Researcher: The surface this minibinder covers is a mostly helical face of an HPt domain-containing protein from Pseudomonadota, where a hydrophobic patch lies beside a charged edge.

The target is: MATRGRGEQSASLIPTARTATMHPTSNVSPSVVAQFPLQVITTLTELFGTDLQQWRFIVDLFCETVEQDLANLANAIRTADDDTQIVEAAHRIVGSARMLGHQAIGDAARCIERAAQSIGPYQQRVEDMQSALTCLRALASEFRQQASGCPWSDAAVAG

The starting binder is: MPSEVLLRRRRELERIFNEFYREFRREAAENGISPAVADQDTSPVARALERSIEILEEAPDDDEEAFEVAKFILRKLAEHALKLLREAVAAARQ

In silico complex, binder last:
Amino acid sequence: MATRGRGEQSASLIPTARTATMHPTSNVSPSVVAQFPLQVITTLTELFGTDLQQWRFIVDLFCETVEQDLANLANAIRTADDDTQIVEAAHRIVGSARMLGHQAIGDAARCIERAAQSIGPYQQRVEDMQSALTCLRALASEFRQQASGCPWSDAAVAG
Amino acid sequence: MPSEVLLRRRRELERIFNEFYREFRREAAENGISPAVADQDTSPVARALERSIEILEEAPDDDEEAFEVAKFILRKLAEHALKLLREAVAAARQ
Repeated sequence: MATRGRGEQSASLIPTARTATMHPTSNVSPSVVAQFPLQVITTLTELFGTDLQQWRFIVDLFCETVEQDLANLANAIRTADDDTQIVEAAHRIVGSARMLGHQAIGDAARCIERAAQSIGPYQQRVEDMQSALTCLRALASEFRQQASGCPWSDAAVAG
Repeated sequence: MPSEVLLRRRRELERIFNEFYREFRREAAENGISPAVADQDTSPVARALERSIEILEEAPDDDEEAFEVAKFILRKLAEHALKLLREAVAAARQ
């Protein structure tokens, strides 16, 4: 069954689990900490400790997921016959933002959801959704820039 | 007082994790990786499971999108952990 070579039990290439969750970012470069909102740093530390390659993975996944949902949301707002697709896309962004701890993105997505569900003239609802979408796009773009400028490899050397 | 919806969602997320964990442990054991190391390497996915459950405890019962996002992220983290294991095993064989 285990016929492959039994090398060292401590396979050093596999990131070790963190147990020092009360020791947040002491081993993470200040330049990485300064890139992201505090709540995002807290979440990444809770999930991965100081393993910046895993931080990079989840941050990249978040950006990709939000970008897709933003495209769906913008399309739904332009073409919607009903508000279901708008609410679904916005709510997926809320969920992703909560998983990462990005409060501002979550709040902006929630504003779109509320506008889509509001009672009032169609033109006013669309204007409110478009205004909130502009804000959400700016926040998502800012986060993507933060992730792209992050010195993931150099920041991991501090230990 | 968890609702029946929350209990079902929780069981489904736990099922996703347990399938991942069994696969990870089997492949790790086949390659001589100790249970202690395997548990350390899967713990981020376990913590993501716990966070997903906490988020769903606050979500309305009809919030299917929160549940789908939780499943998606958990699966992606599980896939990534398995990928890292396989890369480490491949590197060790050189």

How do they meet?

Modeller: Binder helices 2 and 3 lie across the target's hydrophobic L47, F48, F57, L61 and M99, while acidic binder residues meet target H91, R92 and R98. All structures and effects on binding here are computed, not measured.

Researcher: What do I73R and L77S do to the binder?

Modeller: Predicted affinity falls sharply. In helix 3, I73 rests on target M99, and L77 on target F48, F57 and I58. The variant cannot be placed reliably, plausibly because charged and polar groups suit this oily patch poorly.

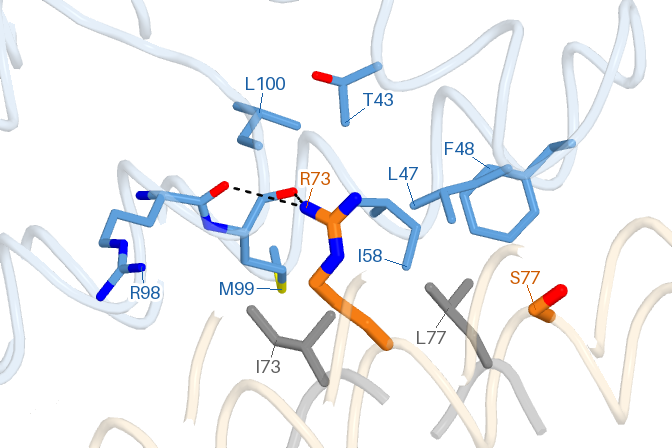
I73R and L77S near target F48, I58 and M99, with old side chains gray, new ones orange and target residues blue. Dashes in these pictures mark polar contacts in a single prediction; a bond that most other predictions lack is treated as absent in the text.

Researcher: And V37T, L84H and R93S?

Modeller: Predicted binding is reduced. Binder L84 grazes target Q54, whereas none of the new residues holds a contact. The binder shifts, but the contacts offer little explanation.

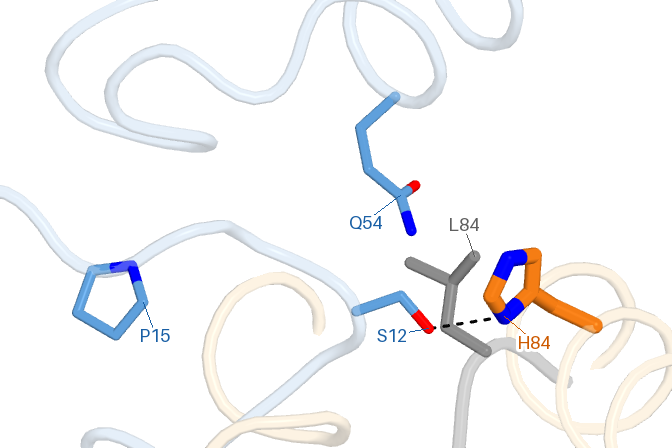
L84H with target S12, P15 and Q54.

Researcher: What about S43A with E65L?

Modeller: They are expected to hurt badly. Binder S43 only brushes target A17, but E65 lies against target E88, H91 and R92, forming a salt bridge with R92. No dependable pose remains. Losing that bridge may outweigh relieving the repulsion from E88, though neither replacement is isolated.

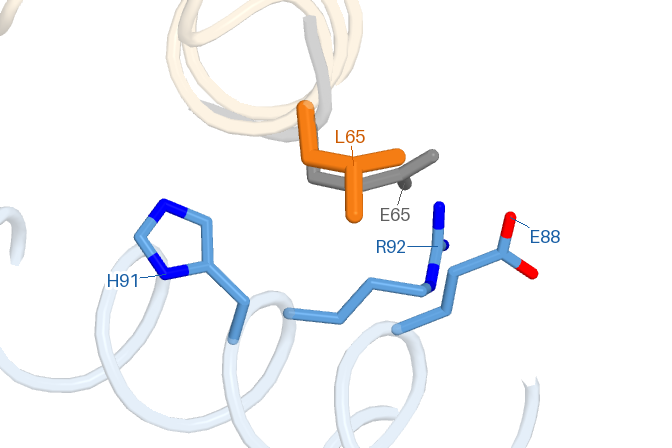
E65L with target E88, H91 and R92.

Researcher: P44Q with L85V?

Modeller: Predicted binding is greatly reduced. Proline and glutamine at binder position 44 both touch target F48, and position 85 has no lasting contact either way. The pose moves, for reasons these contacts leave unclear.

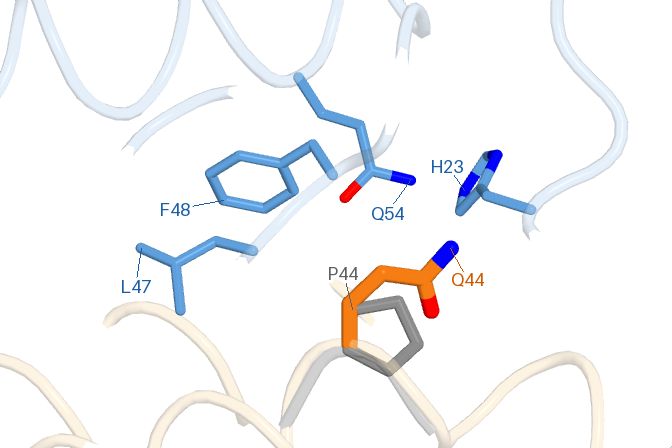
P44Q near target L47, F48 and Q54, with the old binder overlaid on the new pose.

Researcher: How about A48V with L85M?

Modeller: Predicted affinity rises, and this becomes the working design. In helix 2, A48 scarcely reaches target L47 and M99, while valine sits against both. As the binder shifts, its R51 gains target L47 and its L77 loses target I58. Fuller hydrophobic packing is a plausible cause, although binder M85 could contribute without a steady contact.

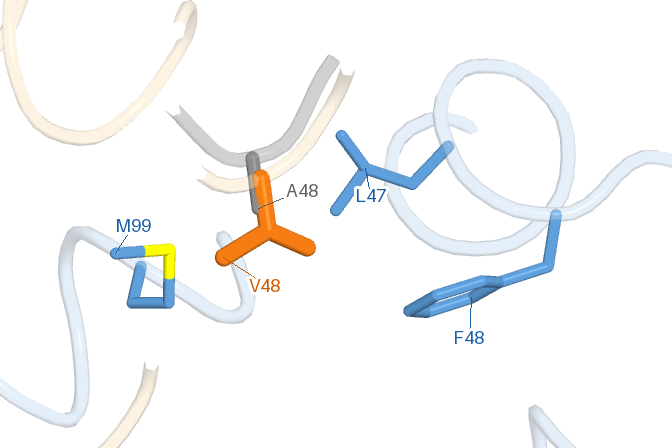
A48V with target L47, F48 and M99.

Researcher: What follows from E58R and V69P?

Modeller: They are predicted to impair binding severely. Binder position 58 loses its salt bridge to target R98, and position 69 leaves target R92 and G95. Binder V48 and R51 also stop packing against target M99. Proline may distort helix 3, and arginine may repel R98.

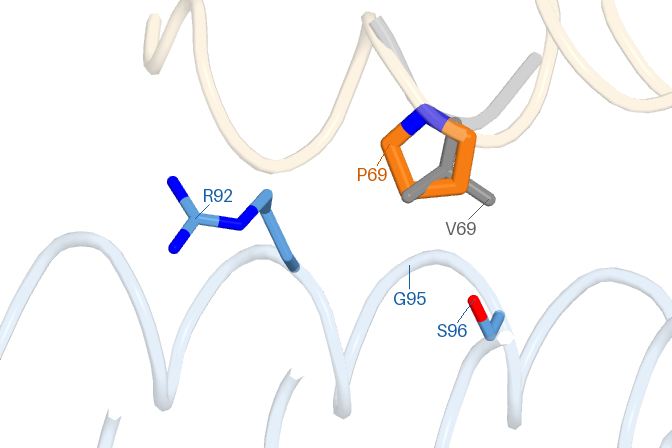
V69P near target R92, G95 and S96, with the old binder overlaid on the new pose.

Researcher: And V48W alone?

Modeller: Predicted affinity falls steeply. Tryptophan keeps target L47 and M99 and adds F48 and I58, but binder R51 loses its packing with M99, and binder E65 with target E88. The bulky ring probably disturbs the surrounding fit despite touching more.

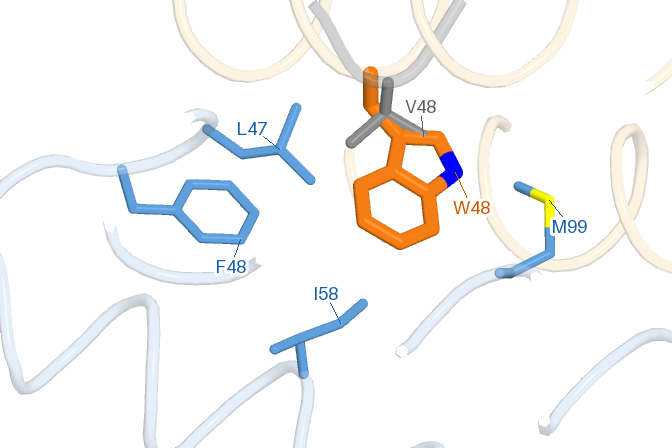
V48W with target L47, F48, I58 and M99.

Researcher: R51L together with I73D?

Modeller: Predicted binding is much reduced, with no trustworthy pose. Binder R51 hydrogen-bonds to the backbone of target R98 and M99, which a leucine side chain cannot do. Aspartate puts a charge where binder I73 meets M99. Either could be responsible.

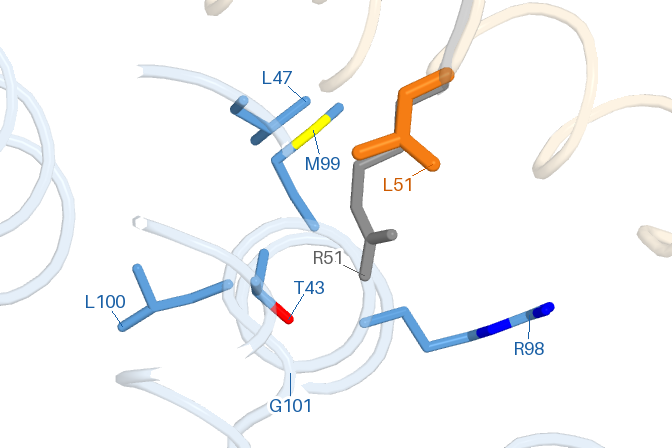
R51L near target L47, R98 and M99, with the variant overlaid on the earlier pose.

Researcher: What does I55A do?

Modeller: It is expected to hurt. From helix 2, isoleucine leans on target R98 and M99. Alanine holds neither and the binder sits differently, suggesting that this position needs more hydrophobic reach.

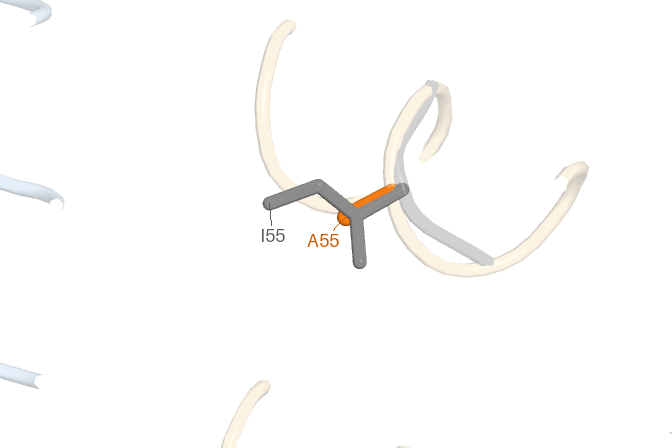
I55A, with the old binder overlaid on the new pose and no target residue close enough to draw.

Researcher: And A81N?

Modeller: Predicted binding is improved, so the working design takes it on. This helix 3 alanine has no steady partner, whereas asparagine hydrogen-bonds to target Q54 in a shifted pose. Amides can both donate and accept hydrogen bonds, which probably suits this polar rim.

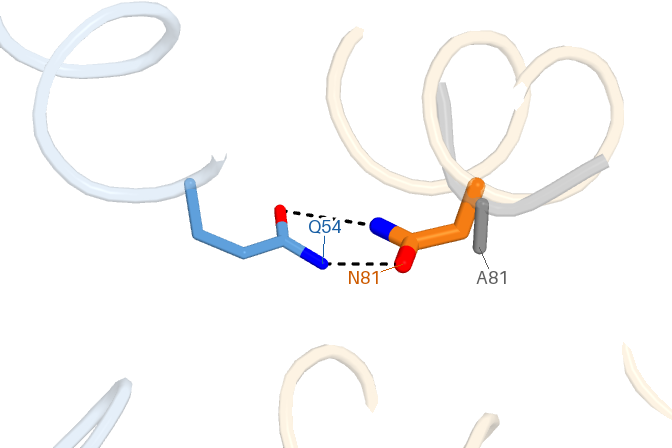
A81N near target Q54, with the old binder overlaid on the new pose.

Researcher: How does H80V fare?

Modeller: Predicted affinity falls a long way. Both side chains touch target F57, but the pose shifts: binder K76 loses F57, and binder R47 loses a hydrogen bond to the backbone of target E46. Short, branched valine may be a poor substitute for a flat ring here.

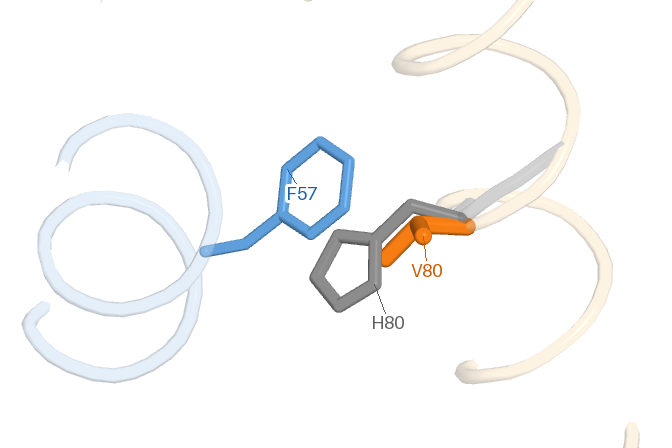
H80V near target F57, with the old binder overlaid on the new pose.

Researcher: What about S52A, A66T and H80F?

Modeller: Together they are predicted to improve binding, and all join the working design. Binder A52 settles against target M99 and binder T66 hydrogen-bonds to target H91, where their predecessors made only glancing contact. Binder F80 keeps target F57 and adds Q53 and Q54. Elsewhere, binder P44 gains Q54, while binder R47 loses its bond to target E46 and binder V48 loses M99. Better packing and the new hydrogen bond may each help, but their shares cannot be separated.

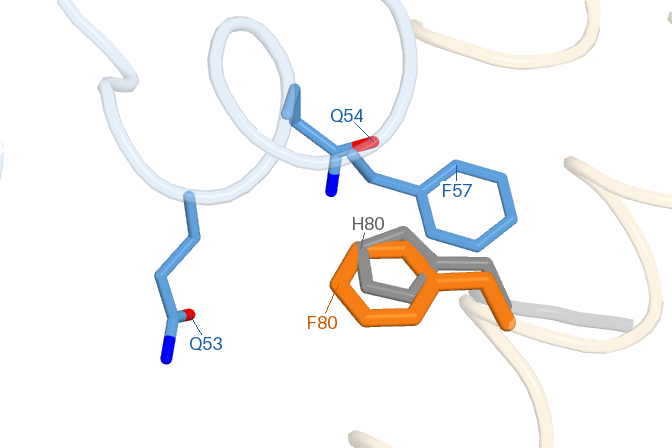
H80F with target Q53, Q54 and F57.

Researcher: Y21F with K76E?

Modeller: Predicted binding is essentially unchanged, and neither is kept. Position 21 in binder helix 1 loses target P15. Glutamate at binder position 76 lies against target F57 and L61 as lysine does, suggesting that its carbon chain matters more than its charge.

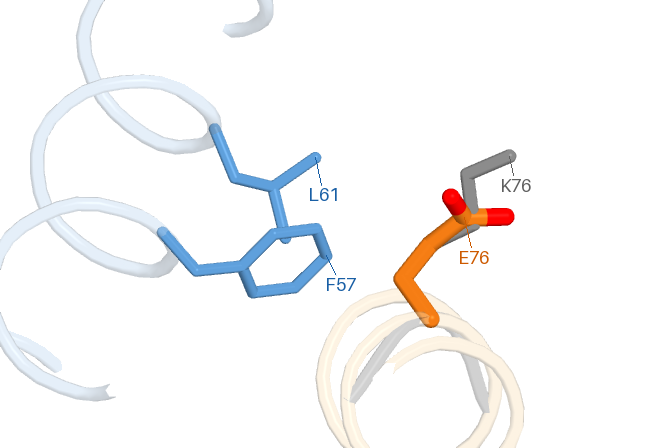
K76E near target F57 and L61, with the old binder overlaid on the new pose.

Researcher: And E58D?

Modeller: Predicted affinity holds about level, and the binder retains E58. The shorter aspartate only skims target R98, so the salt bridge appears dispensable, at least while the position stays acidic.

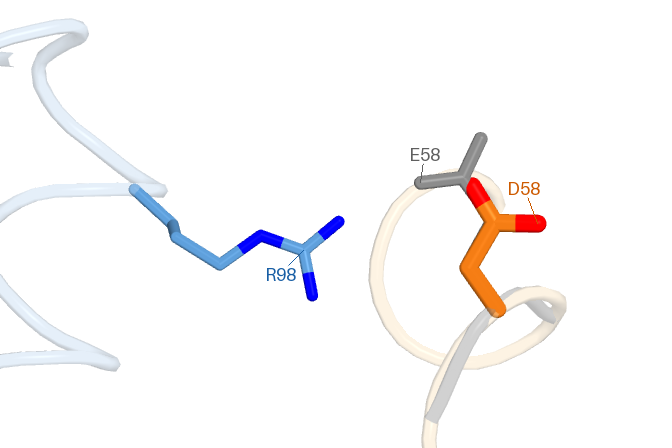
E58D near target R98, with the old binder overlaid on the new pose.

Researcher: What of R51Q with V69E?

Modeller: They are expected to hurt greatly, and no reliable pose emerges. Glutamine lacks the charge and reach of binder R51, which spans target T43, L47 and M99 and bonds to the target backbone. Glutamate adds charge where binder V69 fits against target R92 and S96. Either change might explain the loss.

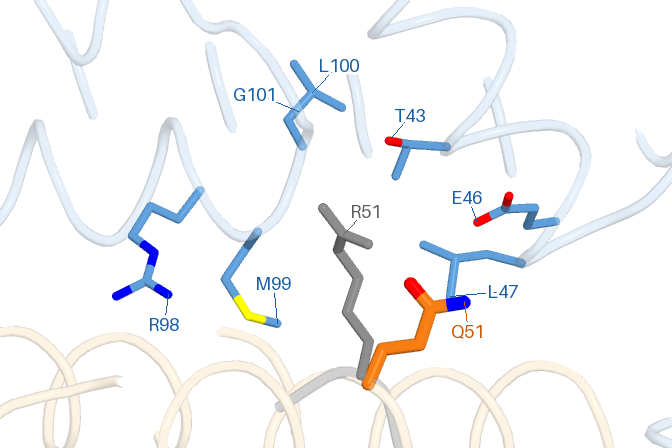
R51Q near target T43, L47, R98 and M99, with the variant overlaid on the earlier pose.

Researcher: And A46V?

Modeller: Predicted binding is about the same, so it is not adopted. Alanine in helix 2 just brushes target I14 and valine has no stable contact, consistent with a peripheral position.

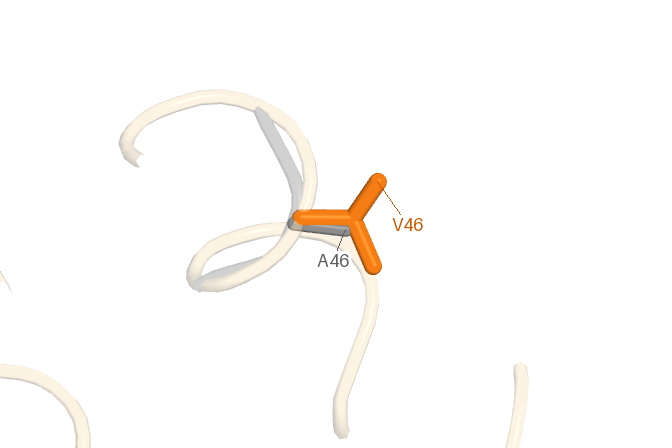
A46V, with the old binder overlaid on the new pose and no target residue close enough to draw.

Researcher: Which design comes out best?

Modeller: The one carrying A48V, S52A, A66T, H80F, A81N and L85M, whose predicted binding is greatly improved over the start.

Its sequence is: MPSEVLLRRRRELERIFNEFYREFRREAAENGISPAVADQDTSPVARVLERAIEILEEAPDDDEETFEVAKFILRKLAEFNLKLMREAVAAARQ

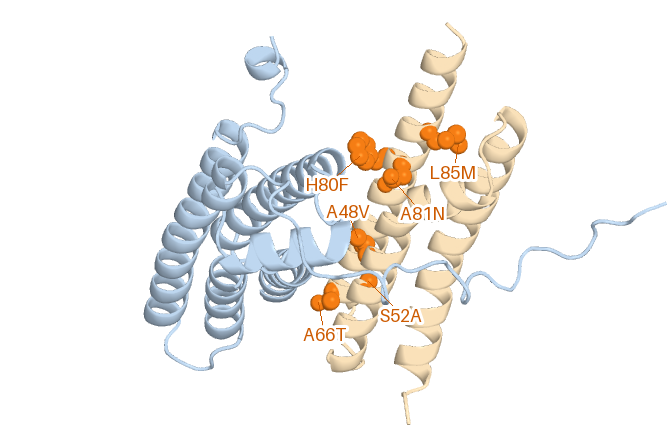
The final complex, with the target pale blue, the binder pale orange and side chains that differ from the start as orange spheres.

Researcher: What does this target want from a binder?

Modeller: The predictions favor hydrophobic cover for target L47, F48, F57 and M99, supplied by binder V48, A52, I55, I73, L77 and F80. Single replacements point to moderate size at 48, more reach than alanine at 55 and a ring at 80.

Around that core, they favor binder N81 bonding to target Q54. With less certainty, since the evidence comes from combined replacements, they also favor binder R51 reaching the target backbone, T66 bonding to target H91, and acidic E65 and compact V69 beside target R92. Binder positions 46, 58 and 76 tolerate some change.

They argue against tryptophan at 48 and valine at 80 and, more tentatively, against charged or polar residues at 73 and 77, proline within helix 3, and a positive charge facing target R98.